# Changing a nanobody against a PqqD family protein, step by step

The target is a PqqD family protein from an Acidimicrobiia bacterium.

Target sequence: MTKVGPTAEHLIETEVGGDISLYDPTSERVVVLNATASDIWRLCDGEQTLDEVIDLIAKAYDQRPDEIRPHVTTTIEQFREEGFLVS

Starting nanobody (VHH), numbered sequentially along the chain: DVQLVESGGGVVQPGGSLRLSCVASGYTFGINAMGWYRQAPGKEREKVAHIYRSGIAVYADSAKGRFTISRDESKNTVYLQMNSLRPEDTAAYYCRASVKSRGVDYWGQGTLVTVSS

Predicted structure:
């Protein structure tokens, strides 16, 4: 039972032109997510597994899951590395 | 806080259709996803479908192919188009909104759907 997320509660989210901007007050850093990373971020709600996120993004972008898997996986690992996800 | 008001429930014959609506008001800016759960008498509440702010939709297996979730962002409204209804779809249908930045979910009071001859 390996769900992605939820996102960390301390982050302050804003939306600029459809792209998500994250402010982390603990590190005083701002991270701007591009369109694809923003879509992945919205799915990191603790209700989807990594494979489910990959399938949903692949369907949304009309690509094969295998083709998009490395990008989605890397993006989620980056969120985890930054401490942006609870799990 | 977020308030959710469902409408569109009723009594319909098997094979019929209904369209449920859920209007969100209050702090709607932070809503990440909206959707529908249902609970039949004596059963656990189960997910039916939900739609993320991006427009990406997720369906339960029981809903796939018969139900369509959609959203009107300008009206903070989500719809559930239910086709080919079966007696097994009889339940109270509840709207849910997820506000990711607060870690909380909001629920409506429900609308009844009865599928019987």
């Amino acid at each position: 039972m390996t769900k992605v997320g939820p996102t960390a509660e301390h982050l302050i989210e804003t939306e600029v032109g459809g792209d998500i901007s994250l402010y982390d007050p603990t590190s005083e850093r701002v991270v701007v997510l591009n369109a694809t990373a923003s879509d992945i971020w919205r799915l990191c709600d603790g209700e989807q597994t990594l494979d489910e996120v990959i399938d949903l993004i692949a369907k949304a972008y009309d690509q094969r899951p295998d083709e998009i898997r490395p990008h989605v996986t890397t993006t989620i690992e980056q969120f985890r590395e930054e401490g942006f996800l609870v799990s | 806080d977020v308030q959710l008001v469902e409408s569109g429930g009723g009594v319909v014959q098997p094979g019929g259709s209904l369209r449920l609506s859920c209007v969100a008001s209050g702090y709607t800016f932070g809503i990440n996803a909206m959707g529908w759960y249902r609970q039949a008498p004596g059963k656990e509440r189960e997910k039916v479908a939900h739609i993320y702010r991006s427009g990406i939709a997720v369906y339960a297996d029981s809903a796939k192919g018969r139900f369509t979730i959609s959203r009107d962002e300008s009206k903070n409204t989500v719809y559930l188009q239910m086709n080919s209804l079966r007696p097994e779809d009889t339940a109270a249908y509840y709207c849910r909104a997820s506000v990711k930045s607060r870690g909380v979910d909001y629920w409506g009071q429900g609308t009844l759907v009865t599928v019987s001859s």

All structures and binding effects described here are computed predictions, not measurements.

## 1. Tyrosine 52 to alanine

The tyrosine 52 to alanine variant is predicted to lose much of its affinity for the target. In the binder's CDR2 loop, Tyr52 rests against target Arg42, Leu43 and Asp45 and hydrogen-bonds to Asp45 and Gln48. Alanine has neither the ring nor the hydroxyl for this, and the variant cannot be placed reliably on the target. The starting design remains the current lead.

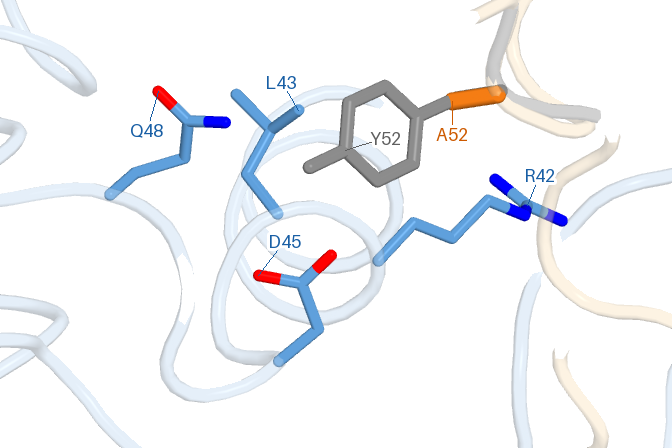
Tyrosine 52 (gray) to alanine (orange), laid onto the earlier pose, with target Arg42, Leu43, Asp45 and Gln48 in blue. The close-ups each come from a single predicted structure, whose polar contacts are dashed; only those that persist from model to model count as bonds in the text.

## 2. Isoleucine 56 to methionine

Isoleucine 56 to methionine is flagged as probably looser than the current lead. Binder Ile56, in CDR2, meets a hydrophobic patch formed by Leu43, Leu56 and Ala60 on the target's helices. The variant has no dependable bound model, so we can only infer that a longer, more flexible side chain fits less well.

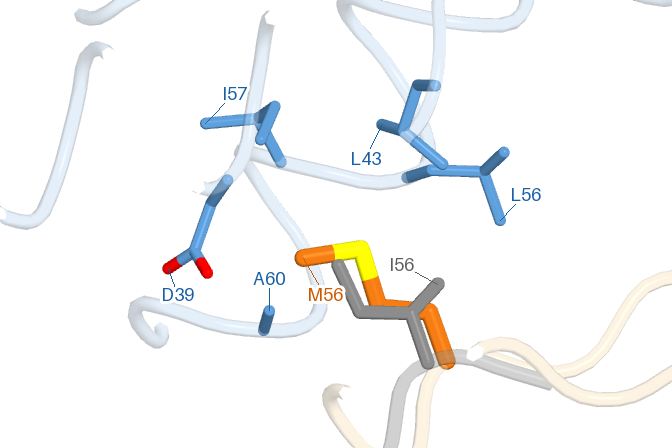
Isoleucine 56 to methionine, with target Leu43, Leu56, Ile57 and Ala60.

## 3. Asparagine 32 to valine, tyrosine 52 to histidine

With asparagine 32 to valine and tyrosine 52 to histidine, the modelled grip loosens sharply. Binder Asn32, in CDR1, hydrogen-bonds to the backbone of target Arg42, which valine's side chain cannot do, and histidine lacks tyrosine's reach. No convincing complex emerges, and the loss cannot be assigned to either change alone.

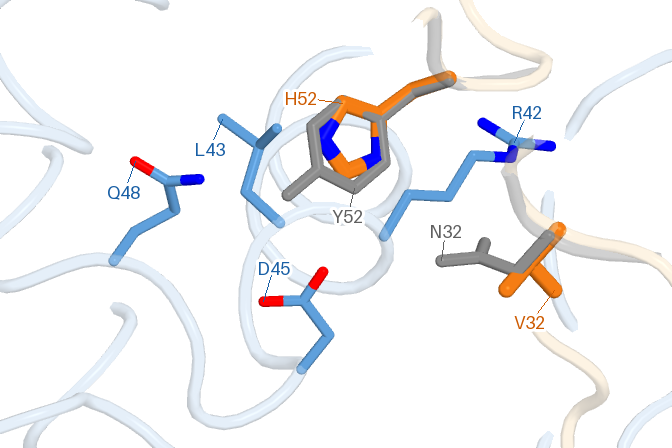
Asparagine 32 to valine and tyrosine 52 to histidine, laid onto the earlier pose, with target Arg42, Leu43, Asp45 and Gln48.

## 4. Asparagine 32 to glutamine

Asparagine 32 to glutamine makes predicted binding weaker. Glutamine keeps the amide but carries it one carbon farther out, which may spoil the hydrogen bond to the backbone of target Arg42. The variant's placement is too uncertain to confirm this.

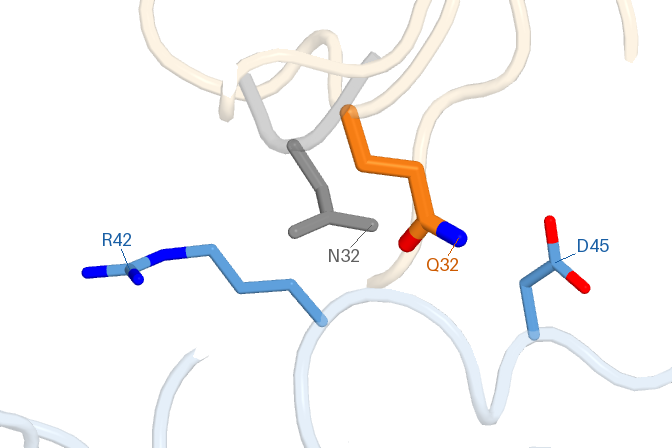
Asparagine 32 to glutamine, with target Arg42 and Asp45.

## 5. Tyrosine 52 to phenylalanine, arginine 96 to leucine

The variant combining tyrosine 52 to phenylalanine with arginine 96 to leucine is expected to lose a great deal of affinity. Phenylalanine lacks the hydroxyl for bonding to target Asp45 and Gln48, while leucine cannot replace the salt bridge from Arg96, in the binder's CDR3, to target Glu47. No reliable bound arrangement is found, and this step alone cannot separate the two effects.

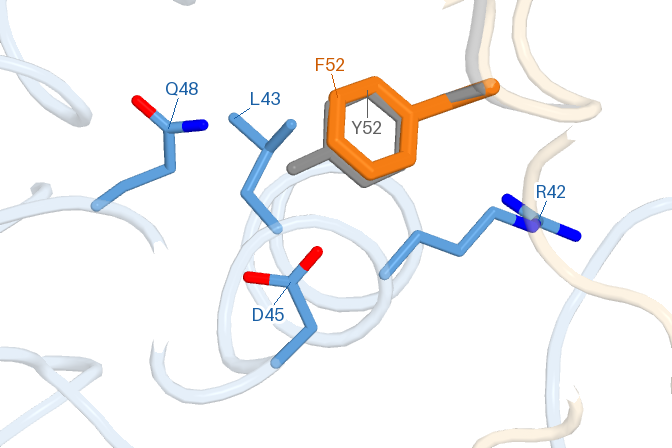
Tyrosine 52 to phenylalanine, laid onto the earlier pose, with target Arg42, Leu43, Asp45 and Gln48.

## 6. Tyrosine 52 to phenylalanine

On its own, tyrosine 52 to phenylalanine is flagged as probably looser than the current lead, again without a trustworthy bound model. Only the hydroxyl is missing, so the hydrogen bonds to target Asp45 and Gln48 appear to matter. The predicted loss is smaller than in step 5, suggesting that replacing binder Arg96 adds a cost there.

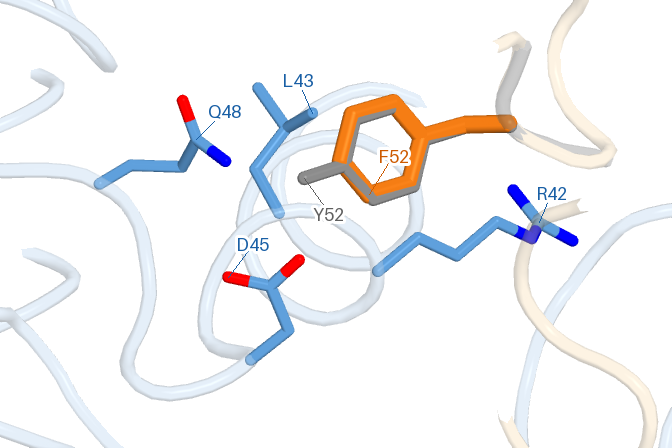
Tyrosine 52 to phenylalanine, with target Arg42, Leu43, Asp45 and Gln48.

## 7. Serine 54 to arginine

The computed grip of the serine 54 to arginine variant tightens. Ser54, in the binder's CDR2, only grazes target Asp39 and Arg42, whereas arginine lies against Arg42. Both it and binder Arg53 now sit near that residue's positive charge, which would normally be unfavorable. The added packing may outweigh the repulsion, perhaps helped by the acidic Asp39 nearby. This variant becomes the current lead.

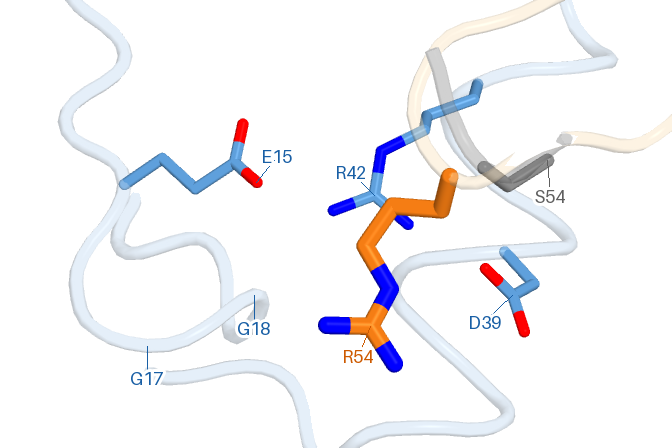
Serine 54 to arginine, with target Glu15, Asp39 and Arg42.

## 8. Valine 58 to asparagine

Valine 58 to asparagine makes modelled binding weaker. Either residue at this CDR2 position touches target Leu56, but a polar amide is probably a poorer partner for leucine. The salt bridge from the binder's framework Lys47 to target Glu47 also disappears. The current lead keeps Val58.

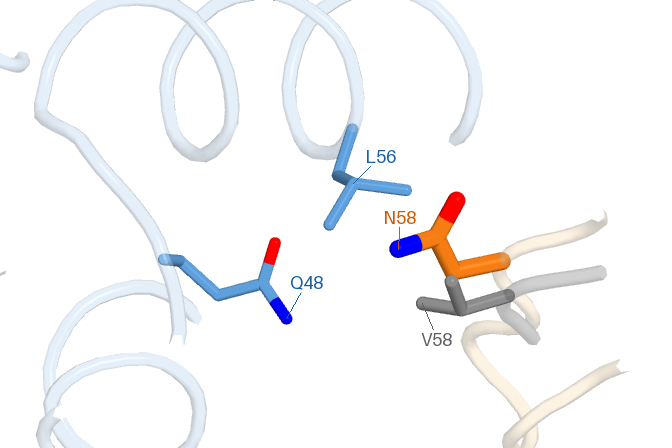
Valine 58 to asparagine, with target Gln48 and Leu56.

## 9. Arginine 54 to serine, glycine 103 to arginine

The variant with arginine 54 to serine and glycine 103 to arginine is predicted to keep about the affinity of the current lead. Binder position 54 gives up its packing against target Arg42. In CDR3, Arg103 forms a salt bridge with target Glu9 where glycine has no lasting contact, while binder Lys100 loses one with target Glu13. Given step 7, Arg103 seems to offset the reversal at 54, but neither change is carried forward.

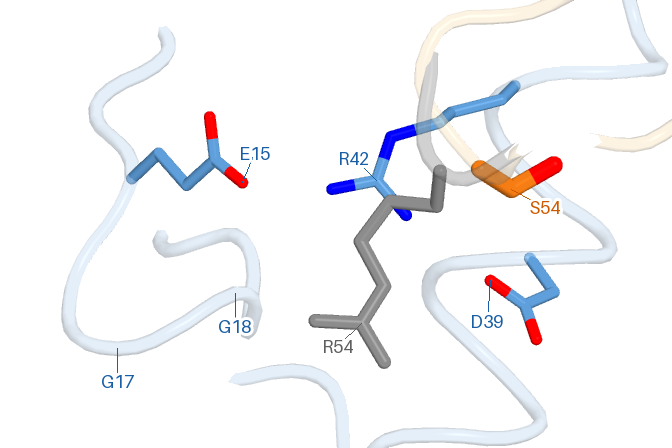
Arginine 54 to serine, with target Glu15, Asp39 and Arg42.

## 10. Phenylalanine 29 to serine, arginine 102 to glycine

The prediction flags phenylalanine 29 to serine with arginine 102 to glycine as probably tighter than the current lead. Position 29, in CDR1, makes no consistent target contact before or after. In CDR3, Arg102 brushes target Glu9, and glycine only skims Thr7 and Glu9. Binder Lys100 even loses its salt bridge to target Glu13. The contacts do not explain the gain, and neither change can take sole credit. Both enter the current lead.

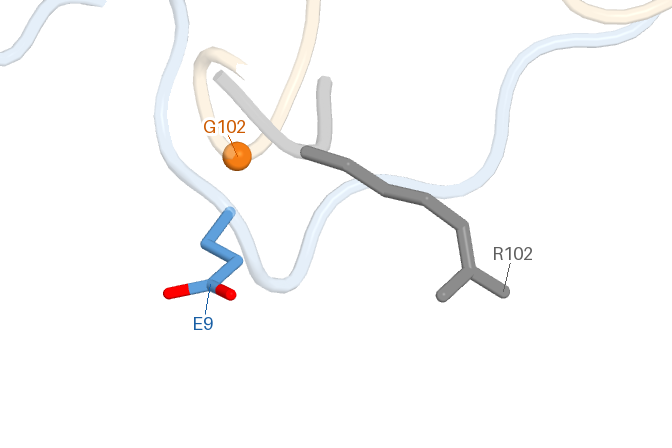
Arginine 102 to glycine, with target Glu9.

## 11. Tyrosine 52 to glutamine

The predicted grip of the tyrosine 52 to glutamine variant loosens greatly, and its position on the target becomes uncertain. Glutamine can form hydrogen bonds, but has no broad ring to lay against target Arg42, Leu43 and Asp45. Polarity alone appears insufficient here.

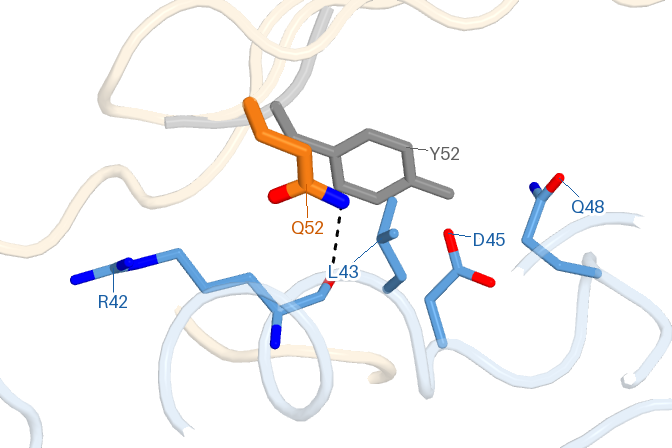
Tyrosine 52 to glutamine, with target Arg42, Leu43, Asp45 and Gln48.

## 12. Serine 101 to proline

Serine 101 to proline makes computed binding stronger. Ser101, in the binder's CDR3, has only glancing contact with target Thr7, Ala8 and Glu9. Proline nestles against target Thr7, Trp41, Arg42 and Asp45, and its backbone hydrogen-bonds with Thr7, including to that residue's backbone.

Next door, binder Lys100 trades its bond to the backbone of target Trp41 for bonds to the backbone of Ala8, Glu9 and Leu11. Binder Arg54 no longer crowds the charge of target Arg42, though binder Ile56 loses touch with target Leu43. Proline restricts backbone motion and may hold the loop in a shape that suits this surface. It joins the current lead.

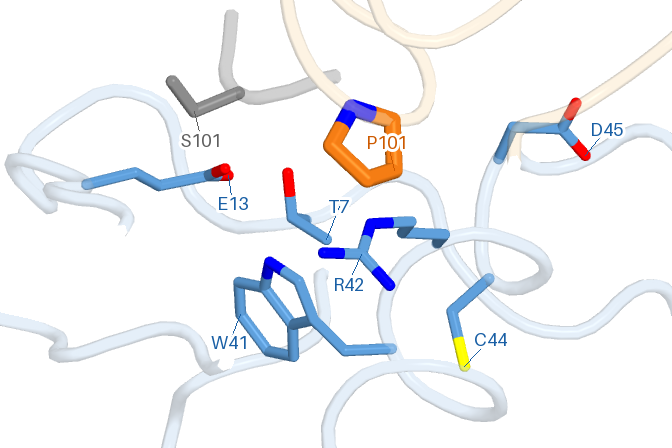
Serine 101 to proline, with the old binder laid onto the new pose beside target Thr7, Trp41, Arg42 and Asp45.

## 13. Isoleucine 56 to leucine, proline 101 to serine

The variant with isoleucine 56 to leucine and proline 101 to serine is expected to lose affinity heavily. The binder's new leucine still meets target Ala60 but exchanges target Leu56 for Leu43. Binder Ser101 retains the bonds to target Thr7 and the contact with Asp45, and adds a bond to the Trp41 backbone, yet lacks proline's packing against Thr7, Trp41 and Arg42. That lost packing plausibly contributes, although the leucine's share is unknown. Neither change is kept.

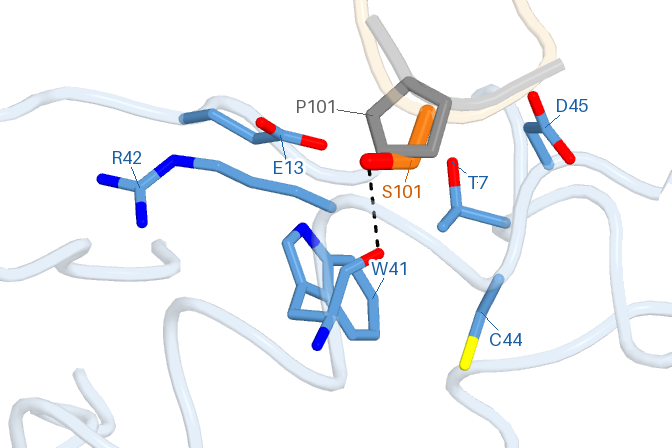
Proline 101 to serine, with target Thr7, Trp41, Arg42 and Asp45.

## 14. Glycine 102 to tyrosine

Glycine 102 to tyrosine is flagged in the prediction as probably far looser than the current lead. Binder Gly102 scarcely meets target Pro6 and Asp45. Tyrosine gains packing against target Glu9, but binder Lys100 loses its bonds to the backbone of target Ala8, Glu9 and Leu11. A residue with little contact of its own may matter because it lets its neighbors settle into place.

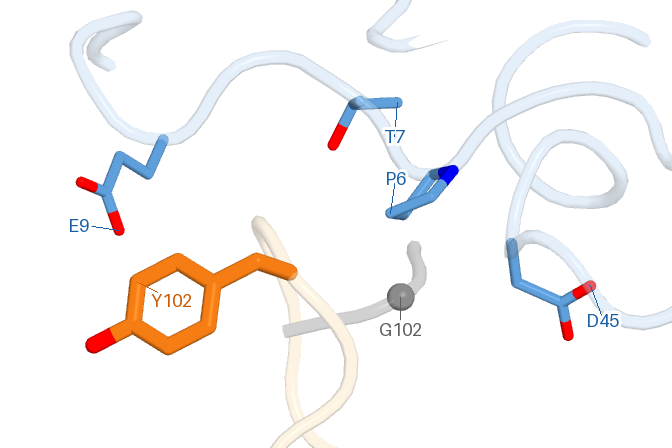
Glycine 102 to tyrosine, with target Pro6, Thr7, Glu9 and Asp45.

## 15. Tyrosine 52 to valine, arginine 96 to histidine

With tyrosine 52 to valine and arginine 96 to histidine, the modelled grip loosens severely. Of tyrosine's contacts, valine keeps only target Arg42, and histidine fails to engage the target. Target Glu47 loses its salt bridges to binder positions 96 and 47 alike. CDR2 contacts also shift, with Arg54 replacing Arg53 against target Arg42. Either change, or both, could drive the loss.

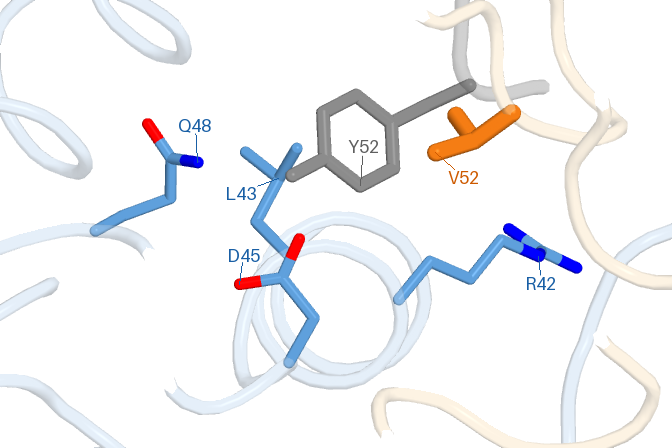
Tyrosine 52 to valine, with target Arg42, Leu43, Asp45 and Gln48.

## 16. Arginine 96 to tyrosine

Arginine 96 to tyrosine makes predicted binding much weaker. The salt bridge to target Glu47 goes, and tyrosine finds no stable contact instead. Binder Ile56 regains target Leu43, evidently without compensating. This step isolates position 96 and supports the inference that its long, positive side chain is important.

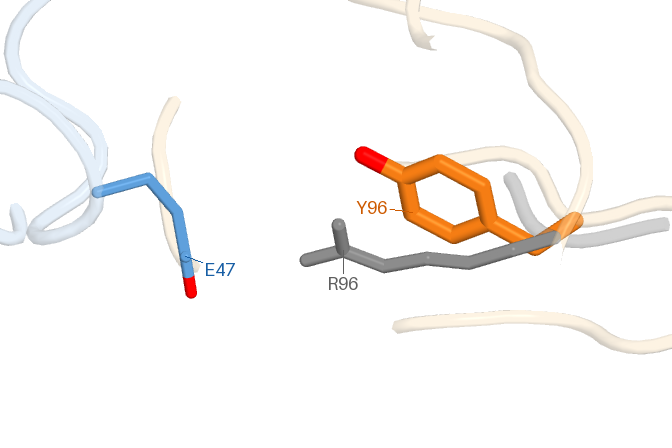
Arginine 96 to tyrosine, with target Glu47.

## 17. Glycine 102 to aspartate

The glycine 102 to aspartate variant is predicted to lose affinity. Aspartate's backbone hydrogen-bonds to target Thr7, and both it and binder Val104 lean on target Glu9. However, binder Tyr52 loses its packing against target Arg42, and binder Lys100 its bond to target Ala8. As in step 14, a side chain here seems to disturb more valuable contacts than it adds.

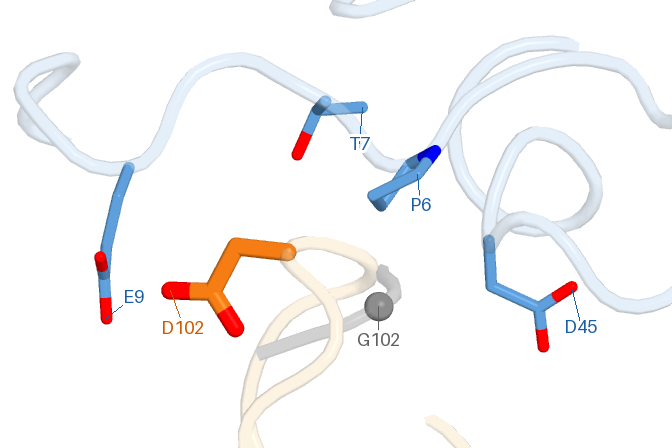
Glycine 102 to aspartate, with target Pro6, Thr7, Glu9 and Asp45.

## 18. Arginine 53 to aspartate

The prediction flags arginine 53 to aspartate as probably much looser than the current lead. Arg53, in the binder's CDR2, forms a salt bridge with target Glu15 and lies against target Arg42 despite their shared charge. Aspartate reverses this, pairing with Arg42 while bringing its negative charge near Glu15. The Glu15 bridge and arginine's packing appear to be worth more than the new pairing.

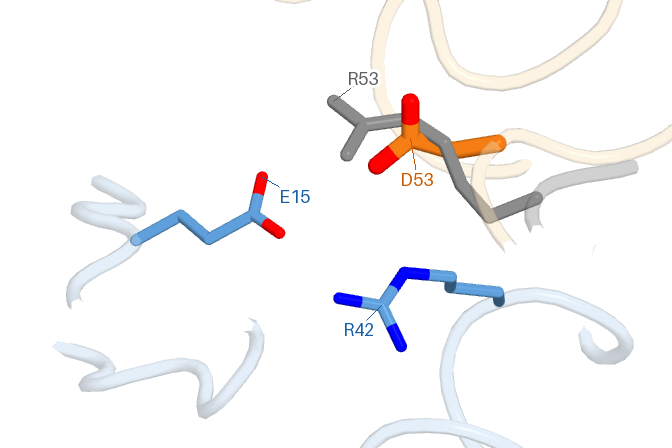
Arginine 53 to aspartate, with target Glu15 and Arg42.

## The resulting design and what the target favors

The best design overall comes from step 12 and carries phenylalanine 29 to serine, serine 54 to arginine, serine 101 to proline and arginine 102 to glycine. It is predicted to bind far better than the start, with moderate confidence in the modelled interface.

Final sequence: DVQLVESGGGVVQPGGSLRLSCVASGYTSGINAMGWYRQAPGKEREKVAHIYRRGIAVYADSAKGRFTISRDESKNTVYLQMNSLRPEDTAAYYCRASVKPGGVDYWGQGTLVTVSS

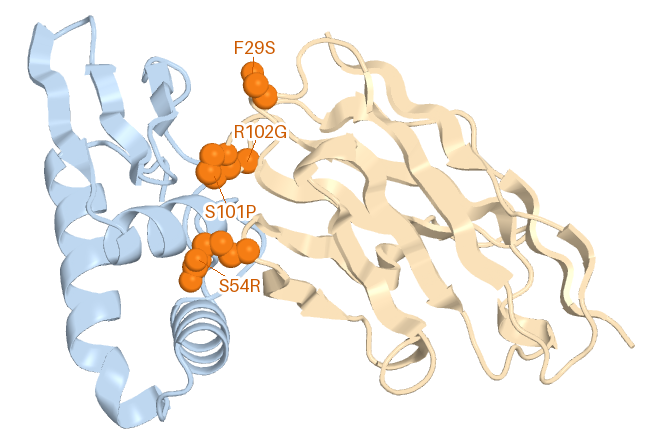
The final complex, with the target in pale blue, the binder in pale orange and the side chains that differ from the start as orange spheres.

The predictions favor tyrosine at binder position 52, offering both a ring and a hydroxyl to target Arg42, Leu43, Asp45 and Gln48. They prefer the short amide of Asn32 for the target's Arg42 backbone, and branched hydrophobic residues, Ile56 and Val58, against target Leu56.

They also favor positive side chains facing the target's acids: binder Arg96 and Lys47 at Glu47, Arg53 at Glu15 and, in the final model, Arg54 at Asp39. In CDR3, the preferred arrangement has Lys100 bonding to the backbone of the target's N-terminal loop, Pro101 fitted against target Thr7 and Trp41, and glycine at 102.

The changes to avoid, on these predictions, are replacing binder Tyr52, lengthening the side chain at 32 or 56, making 58 polar, removing the charge at 96 or reversing it at 53, and adding a side chain at 102 that gains contacts at its neighbors' expense.